The target is a MerR family transcriptional regulator from Novosphingobium.

Target sequence: MRDATHQRIAVVLEELALEVEDLGGRLCTDMDVAARHMDVLQAIDLIAQKQRSLARLLEADCPITAIEQIGLDVLRDRMRMFH

Starting minibinder sequence: SELKRMIEREKLAKVKKFLEKVRGMGPWPRRAGLSVLREKAEEYREAGFEDLADIVDELVEEVARSS

Structure prediction before any mutation:
Amino acid sequence: MRDATHQRIAVVLEELALEVEDLGGRLCTDMDVAARHMDVLQAIDLIAQKQRSLARLLEADCPITAIEQIGLDVLRDRMRMFH
Amino acid sequence: SELKRMIEREKLAKVKKFLEKVRGMGPWPRRAGLSVLREKAEEYREAGFEDLADIVDELVEEVARSS
Repeated sequence: MRDATHQRIAVVLEELALEVEDLGGRLCTDMDVAARHMDVLQAIDLIAQKQRSLARLLEADCPITAIEQIGLDVLRDRMRMFH
Repeated sequence: SELKRMIEREKLAKVKKFLEKVRGMGPWPRRAGLSVLREKAEEYREAGFEDLADIVDELVEEVARSS
């Protein structure tokens, strides 16, 4: 069962993912800059994915099932370590 | 002129190389890279490379549709 606080935190996490992507896009204003920092762009994408995955966990009716559906291996293993 | 065509050829090669890397990225970074190229096309257009700008716009559209 999700309570209202968990749902509100999930919404904020989704908003943070969008804000992180927006900041990354603003820093990527030039082809040469973007080419030099493609590893940073990929890191920003992974951060946003983590935030969205955590939001899904907070919304889930069954946390154990939701943890197993996390696509990022490291995050999934970390969440498995908690009961 | 021939010099202008040589410059356009070099710029297009850089764009194609960048686009190939963008094609291999996840959905958000790919969209960000395509947006960068759209702005670069406008930069080329203002610099007098209108044909190059049109080619870049077409390449961006092609990759966006293939996603």

Every structure here is a prediction, and every change in binding is a computer model's judgment of that structure, with nothing measured.

The first mutant combines K11L in the binder's first helix with M25A in the loop after it, and is expected to reduce affinity. In the starting design, Lys11 has no steady contact with the target, while Met25 rests against target Met38 and Leu41. The mutant cannot be placed on the target with confidence, so there are no new contacts to inspect, and the blame can't be divided between the swaps. The starting design remains the parent sequence, the one on which further swaps are made.

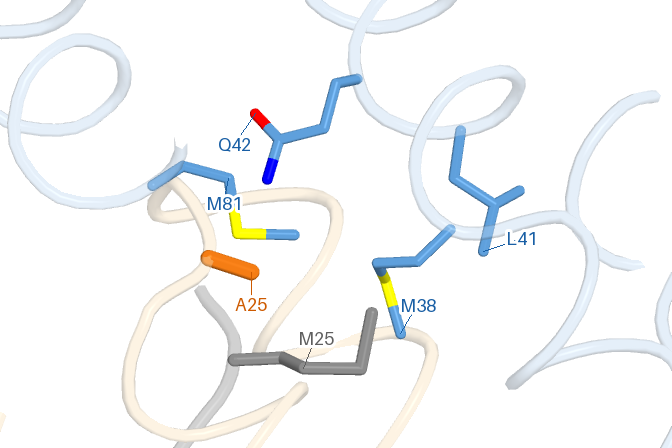
M25A beside target Met38, Leu41 and Gln42, with the old side chain in gray, the new one in orange and target residues in blue. The close-ups each come from a single predicted structure, whose polar contacts are dashed; the discussion ignores those that don't recur across predictions.

Pairing F18Y in helix 1 with W28F in helix 2 has a negative predicted effect. Binder Phe18 normally lies on a greasy patch of target Met31, Ala34, Ala35 and Met38. Binder Trp28 touches target Glu21, Gly24, Leu41, Ile44 and Asp45, and hydrogen bonds to the Glu21 backbone. Phenylalanine is smaller than tryptophan and lacks its ring NH, while tyrosine brings a hydroxyl to a nonpolar surface. Either could hurt, but no reliable pose emerges to tell us which.

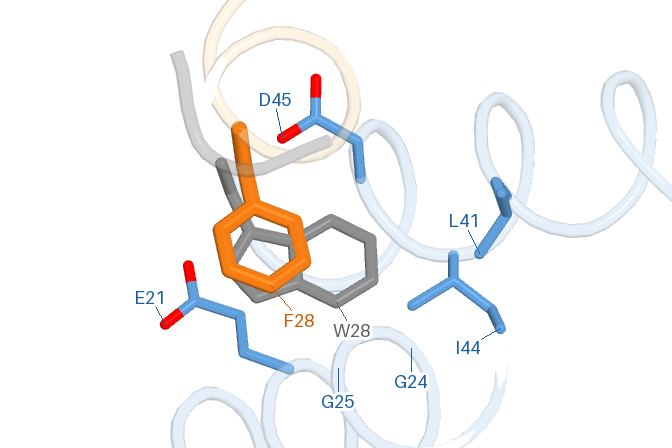
W28F among target Glu21, Gly24, Leu41, Ile44 and Asp45.

With W28K and V36R, both in helix 2, predicted affinity decreases. The binder trades its broad Trp28 ring for a flexible charged chain, and Val36, which sits against target Cys28, Asp30 and Met31, also becomes long and charged. Burying charges is costly, which may outweigh any attraction to the target's nearby acids. That is only an inference, since the binding mode is again uncertain.

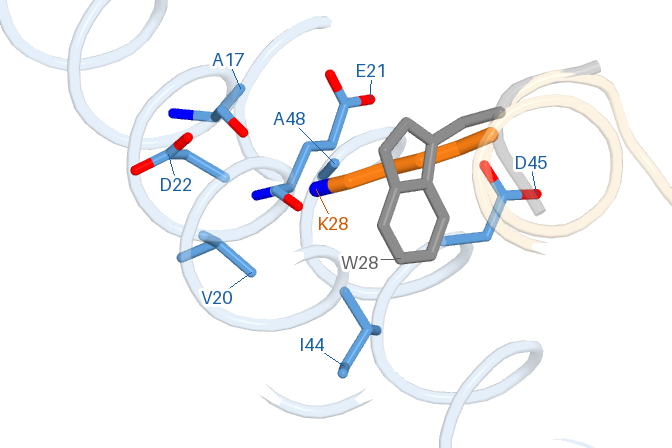
W28K laid onto the parent's pose, near target Glu21, Asp22, Ile44 and Asp45.

Further along helix 2, the mutant carrying E39R and K40Q is superior by the score. Binder Glu39 only grazes target Thr29, whereas Arg39 hydrogen bonds to the backbone of target Cys28. Arginine has the reach and the donor groups to engage a backbone carbonyl, which glutamate cannot do. Position 40 brushes target Met31 both before and after, and binder Val15 now settles against that methionine too. The new hydrogen bond is a plausible cause, though neither swap is tested alone. Both go into the parent sequence.

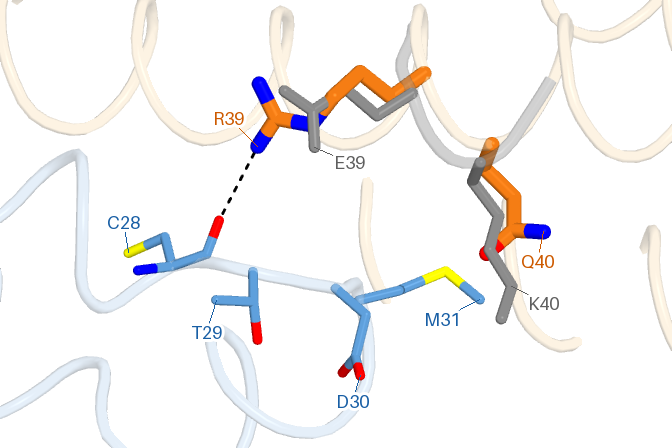
E39R and K40Q next to target Cys28, Thr29, Asp30 and Met31.

P29L, near the start of helix 2, is expected to enhance affinity. The proline contacts target Leu41 and Asp45. Leucine keeps those, extends to target Met38 and Gln42, and makes a backbone hydrogen bond to Asp45. Proline has no backbone NH, so replacing it supplies a donor where an acidic side chain can cap the end of the helix. That and the larger nonpolar side chain probably both help. Nearby, binder Met25 shifts from target Leu41 to Gln42. Leu29 is carried forward.

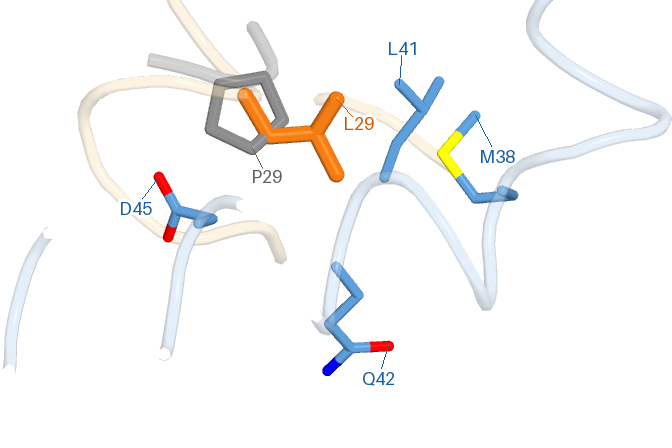
P29L with target Met38, Leu41, Gln42 and Asp45.

Making V15I and F18Y together in helix 1 is predicted to be very harmful. The contacts explain little: Ile15 still meets target Met31, and Tyr18 covers the same patch as phenylalanine. There are shifts elsewhere, with binder Trp28 moving from target Gly24 to Asp22 and binder Leu29 from target Leu41 to Gly24. Extra bulk or a poorly accommodated hydroxyl may change how the binder seats, but neither swap can be singled out.

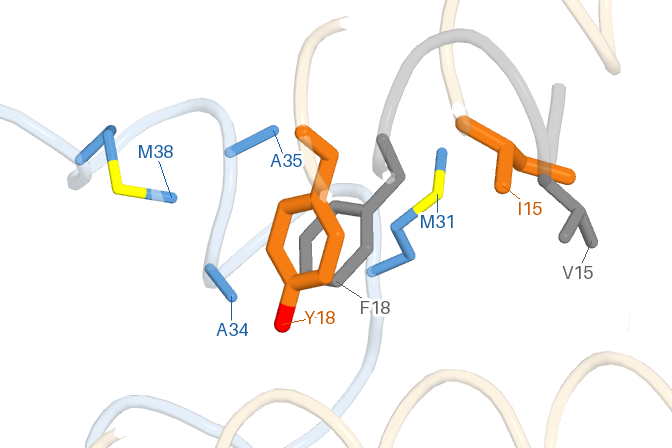
V15I and F18Y facing target Met31, Ala34, Ala35 and Met38.

The single swap Q40M in helix 2 is inferior by the score. In the current parent sequence, Gln40 lies against target Met31, and methionine does the same, so the contacts don't account for the loss. A more hydrophobic side chain is not automatically favored just because its neighbor is hydrophobic. Glutamine stays.

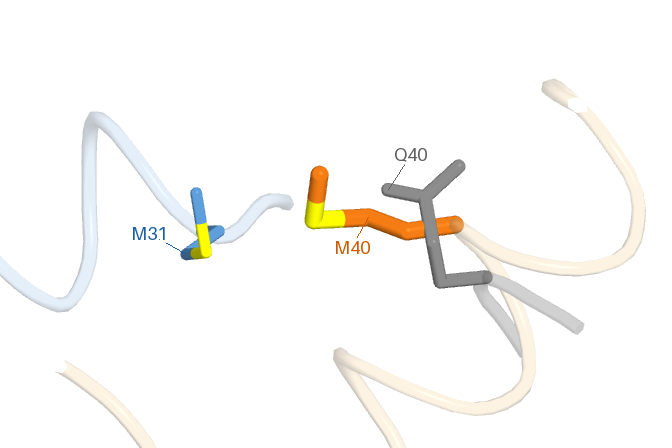
Q40M alongside target Met31.

For G26N in the loop plus R39D in helix 2, the predicted effect is negative. Binder Gly26 only skims target Asp45 and Gln49, while Asn26 hydrogen bonds to target Glu21 and Asp45, which looks attractive. But Asp39 loses the arginine's bond to target Cys28 and finds no steady partner, and binder Trp28 and Leu29 slip off target Gly24 and Leu41 respectively. Either swap could be responsible, and new hydrogen bonds alone are no guarantee of a gain.

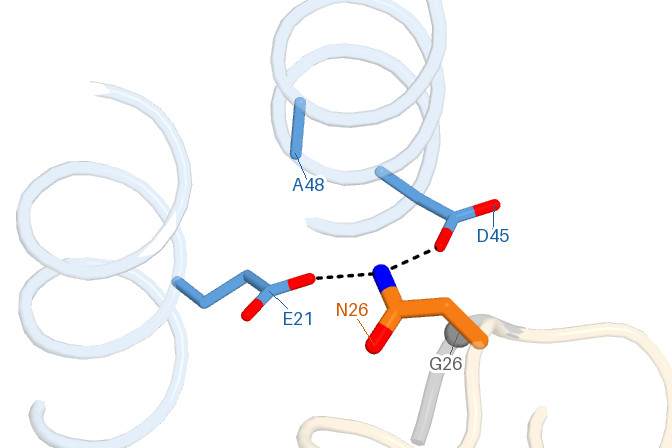
G26N near target Glu21, Asp45 and Ala48, with the old binder laid onto the new pose.

When the loop swap M25A is made by itself, predicted affinity increases greatly. At this stage binder Met25 leans on target Gln42, and the alanine makes only glancing contact with target Asp45. A salt bridge from binder Lys14 to target Asp32 also disappears, so added contact at the swapped residue is not the explanation. Perhaps a small side chain lets the loop settle around Asp45, now that binder Leu29 reaches the area the methionine once covered. The earlier mutant with M25A also carried K11L and lacked Leu29, Arg39 and Gln40, and any of those differences could explain its opposite result. Ala25 joins the parent sequence.

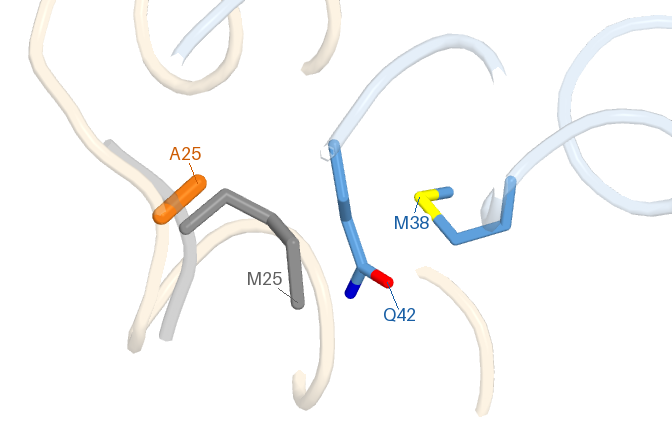
M25A with target Met38 and Gln42.

Next door in the loop, G26R is expected to reduce affinity sharply. In the new parent sequence, the Gly26 backbone hydrogen bonds to target Asp45. Arginine instead forms a salt bridge with Asp45 and a hydrogen bond to target Gln49. Its neighbors lose ground, though: binder Pro27 leaves Gln49, and binder Trp28 gives up both its contact with target Leu41 and its backbone bond to Asp45. The likely reading is that this turn needs glycine's small size or unusual backbone freedom more than it needs a complementary charge.

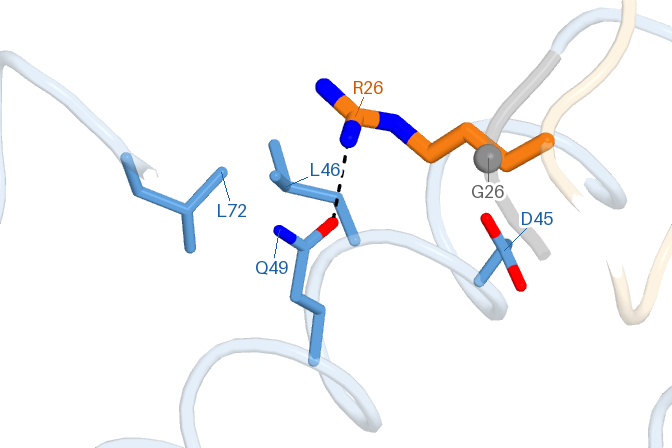
G26R near target Asp45, Leu46 and Gln49.

K21E in helix 1 is predicted to be harmless, though no better. Both side chains lie against target Met38, and glutamate adds a hydrogen bond to target Gln42, while the bond from binder Gly26 to target Asp45 drops out. Tolerance of a charge reversal suggests that the aliphatic stem matters more here than the tip. The parent sequence keeps Lys21.

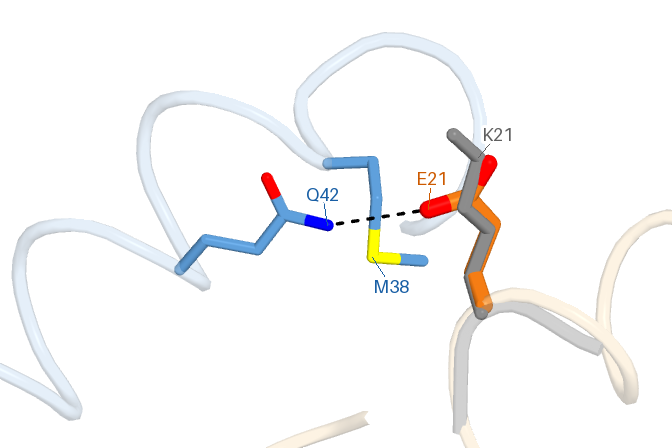
K21E beside target Met38 and Gln42.

In helix 3, S66N leaves predicted affinity about where it was. Neither serine nor asparagine has a lasting contact with the target, so this is a mild polar exchange away from the interface. It is not carried forward.

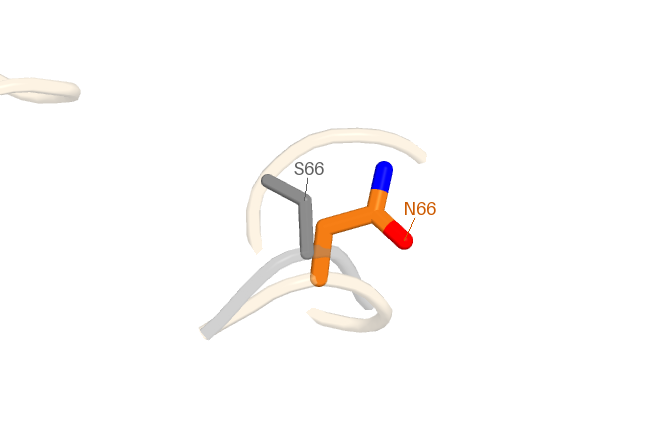
S66N, with no target residue close enough to draw.

The mutant with K11R in helix 1 and L59M in helix 3 is roughly level by the score. Neither position engages the target steadily, before or after. One swap preserves a positive charge and the other a nonpolar side chain, so presumably little changes in the fold. Neither is kept.

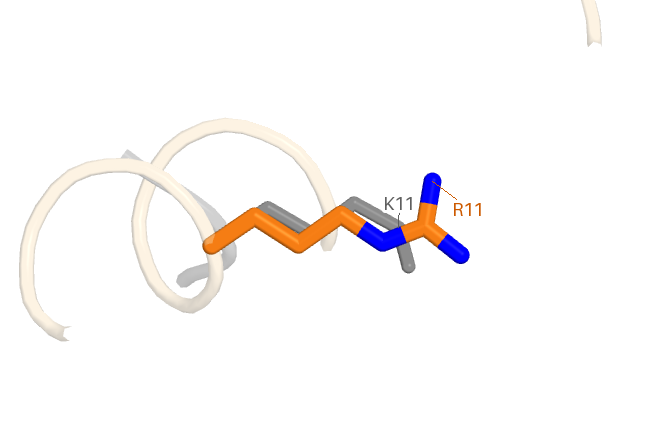
K11R, with no target residue within drawing range.

For G24N, at the end of the binder's first helix, the predicted effect is neutral. Neither residue holds a contact with the target. The backbone bond from binder Gly26 to target Asp45 is lost again without an evident cost, which suggests that this particular bond is dispensable. The parent sequence is unchanged.

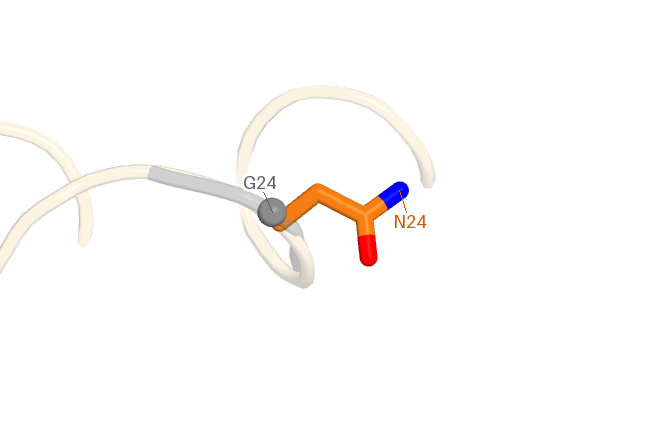
G24N on the binder, with no target residue near enough to show.

E50P in helix 3 is expected to have little effect on affinity. Position 50 makes no steady target contact in either form, and the only interface change is that binder Gly26 again lets go of target Asp45. Proline often disrupts helices, but it is usually tolerated near their beginning, which may be the case here. Glu50 stays.

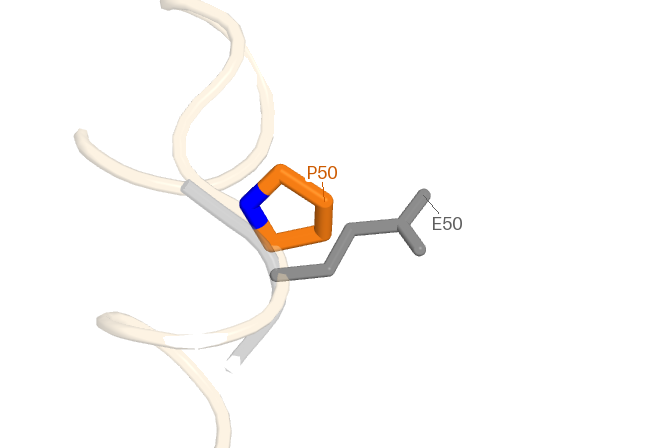
E50P, with no target residue close enough to appear.

Combining K21E and E50P also leaves predicted affinity essentially unchanged. The contacts repeat those of the single swaps: binder Glu21 touches target Met38 and bonds to target Gln42, Pro50 stays clear of the target, and the Gly26 backbone bond is absent. These neutral swaps don't add up to a gain, and the pair is not adopted.

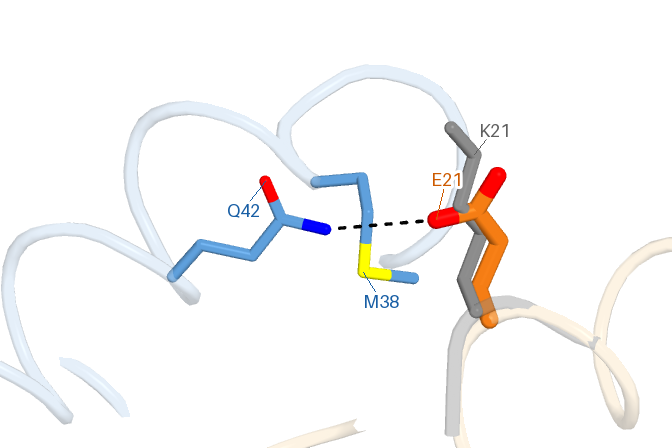
K21E in the double mutant, with target Met38 and Gln42.

On its own, the loop swap G26N is predicted to be strongly harmful. Where the parent's Gly26 backbone bonds to target Asp45, the mutant gives no trustworthy pose to compare. This time the asparagine is isolated from R39D, although in a parent sequence that now has Ala25. Together with G26R, it suggests that a side chain here crowds the interface or distorts the turn, since merely losing the glycine's hydrogen bond is tolerated in other mutants.

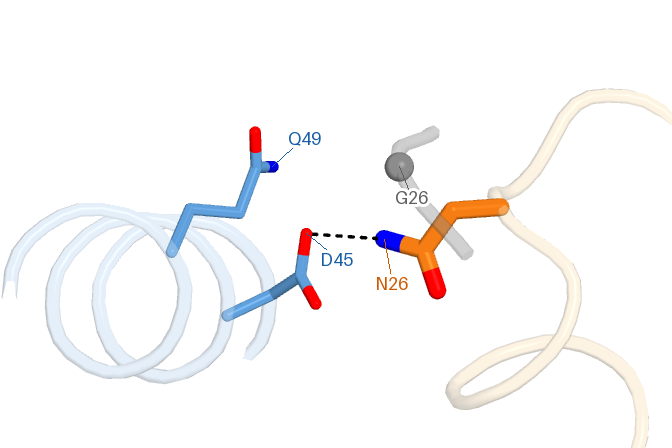
G26N next to target Asp45 and Gln49.

P27I, at the start of helix 2, is about equal to the parent sequence by the score. Proline rests on target Gln49, whereas isoleucine just brushes target Asp45, and binder Trp28 loses its backbone bond to Asp45. Those contacts therefore seem to contribute little, and their loss is probably not the main problem with G26R. Pro27 is retained.

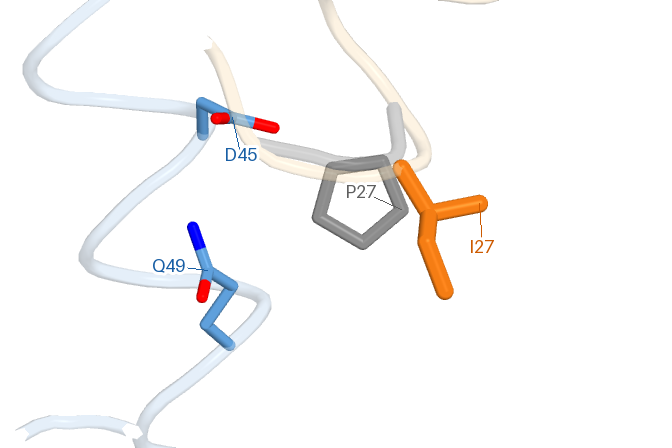
P27I with target Asp45 and Gln49.

The best design overall carries M25A, P29L, E39R and K40Q. It is far superior to the starting design by the score, and its interface is predicted with confidence.

Final sequence: SELKRMIEREKLAKVKKFLEKVRGAGPWLRRAGLSVLRRQAEEYREAGFEDLADIVDELVEEVARSS

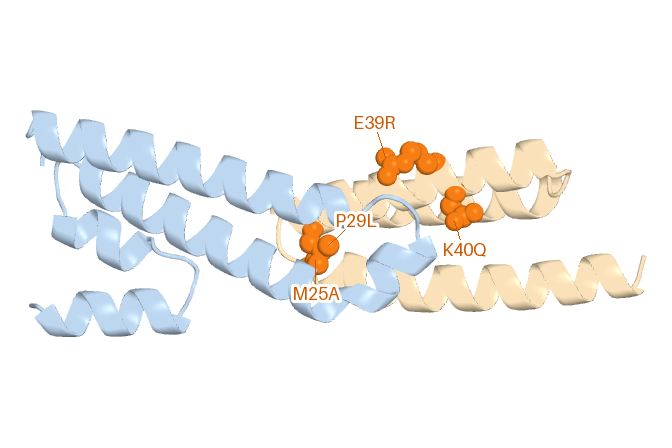
The whole final complex, with the target in pale blue, the binder in pale orange and side chains that differ from the start as orange spheres.

The predictions favor a binder that covers the target's nonpolar surface and places hydrogen bond donors at its edges. Binder Val15, Phe18, Val36, Leu37 and Gln40 gather around target Met31, with Phe18 also spanning target Ala34, Ala35 and Met38. Lysine or glutamate serves at binder position 21, against Met38. Binder Trp28 provides a large aromatic surface between target Glu21, Gly24, Leu41 and Ile44. Every mutant that changes Val15, Phe18, Trp28 or Val36 is predicted to be worse, so keeping them is the cautious choice, although none is changed alone.

Around target Asp45, the favored binder has a small alanine at 25, glycine at 26, and leucine at 29, which offers both nonpolar packing and a backbone NH. The alanine's benefit is seen only with the other retained swaps in place. At the other edge, the predictions prefer Arg39, a long donor that reaches the backbone of target Cys28, together with Gln40.

They argue against asparagine or arginine at binder position 26 and methionine at 40, and, less certainly, against tyrosine at 18, charges at 28 and 36, and an acid at 39. Binder position 27 accepts isoleucine as well as proline, and the swaps tried at 24 and in helix 3 offer no predicted gain.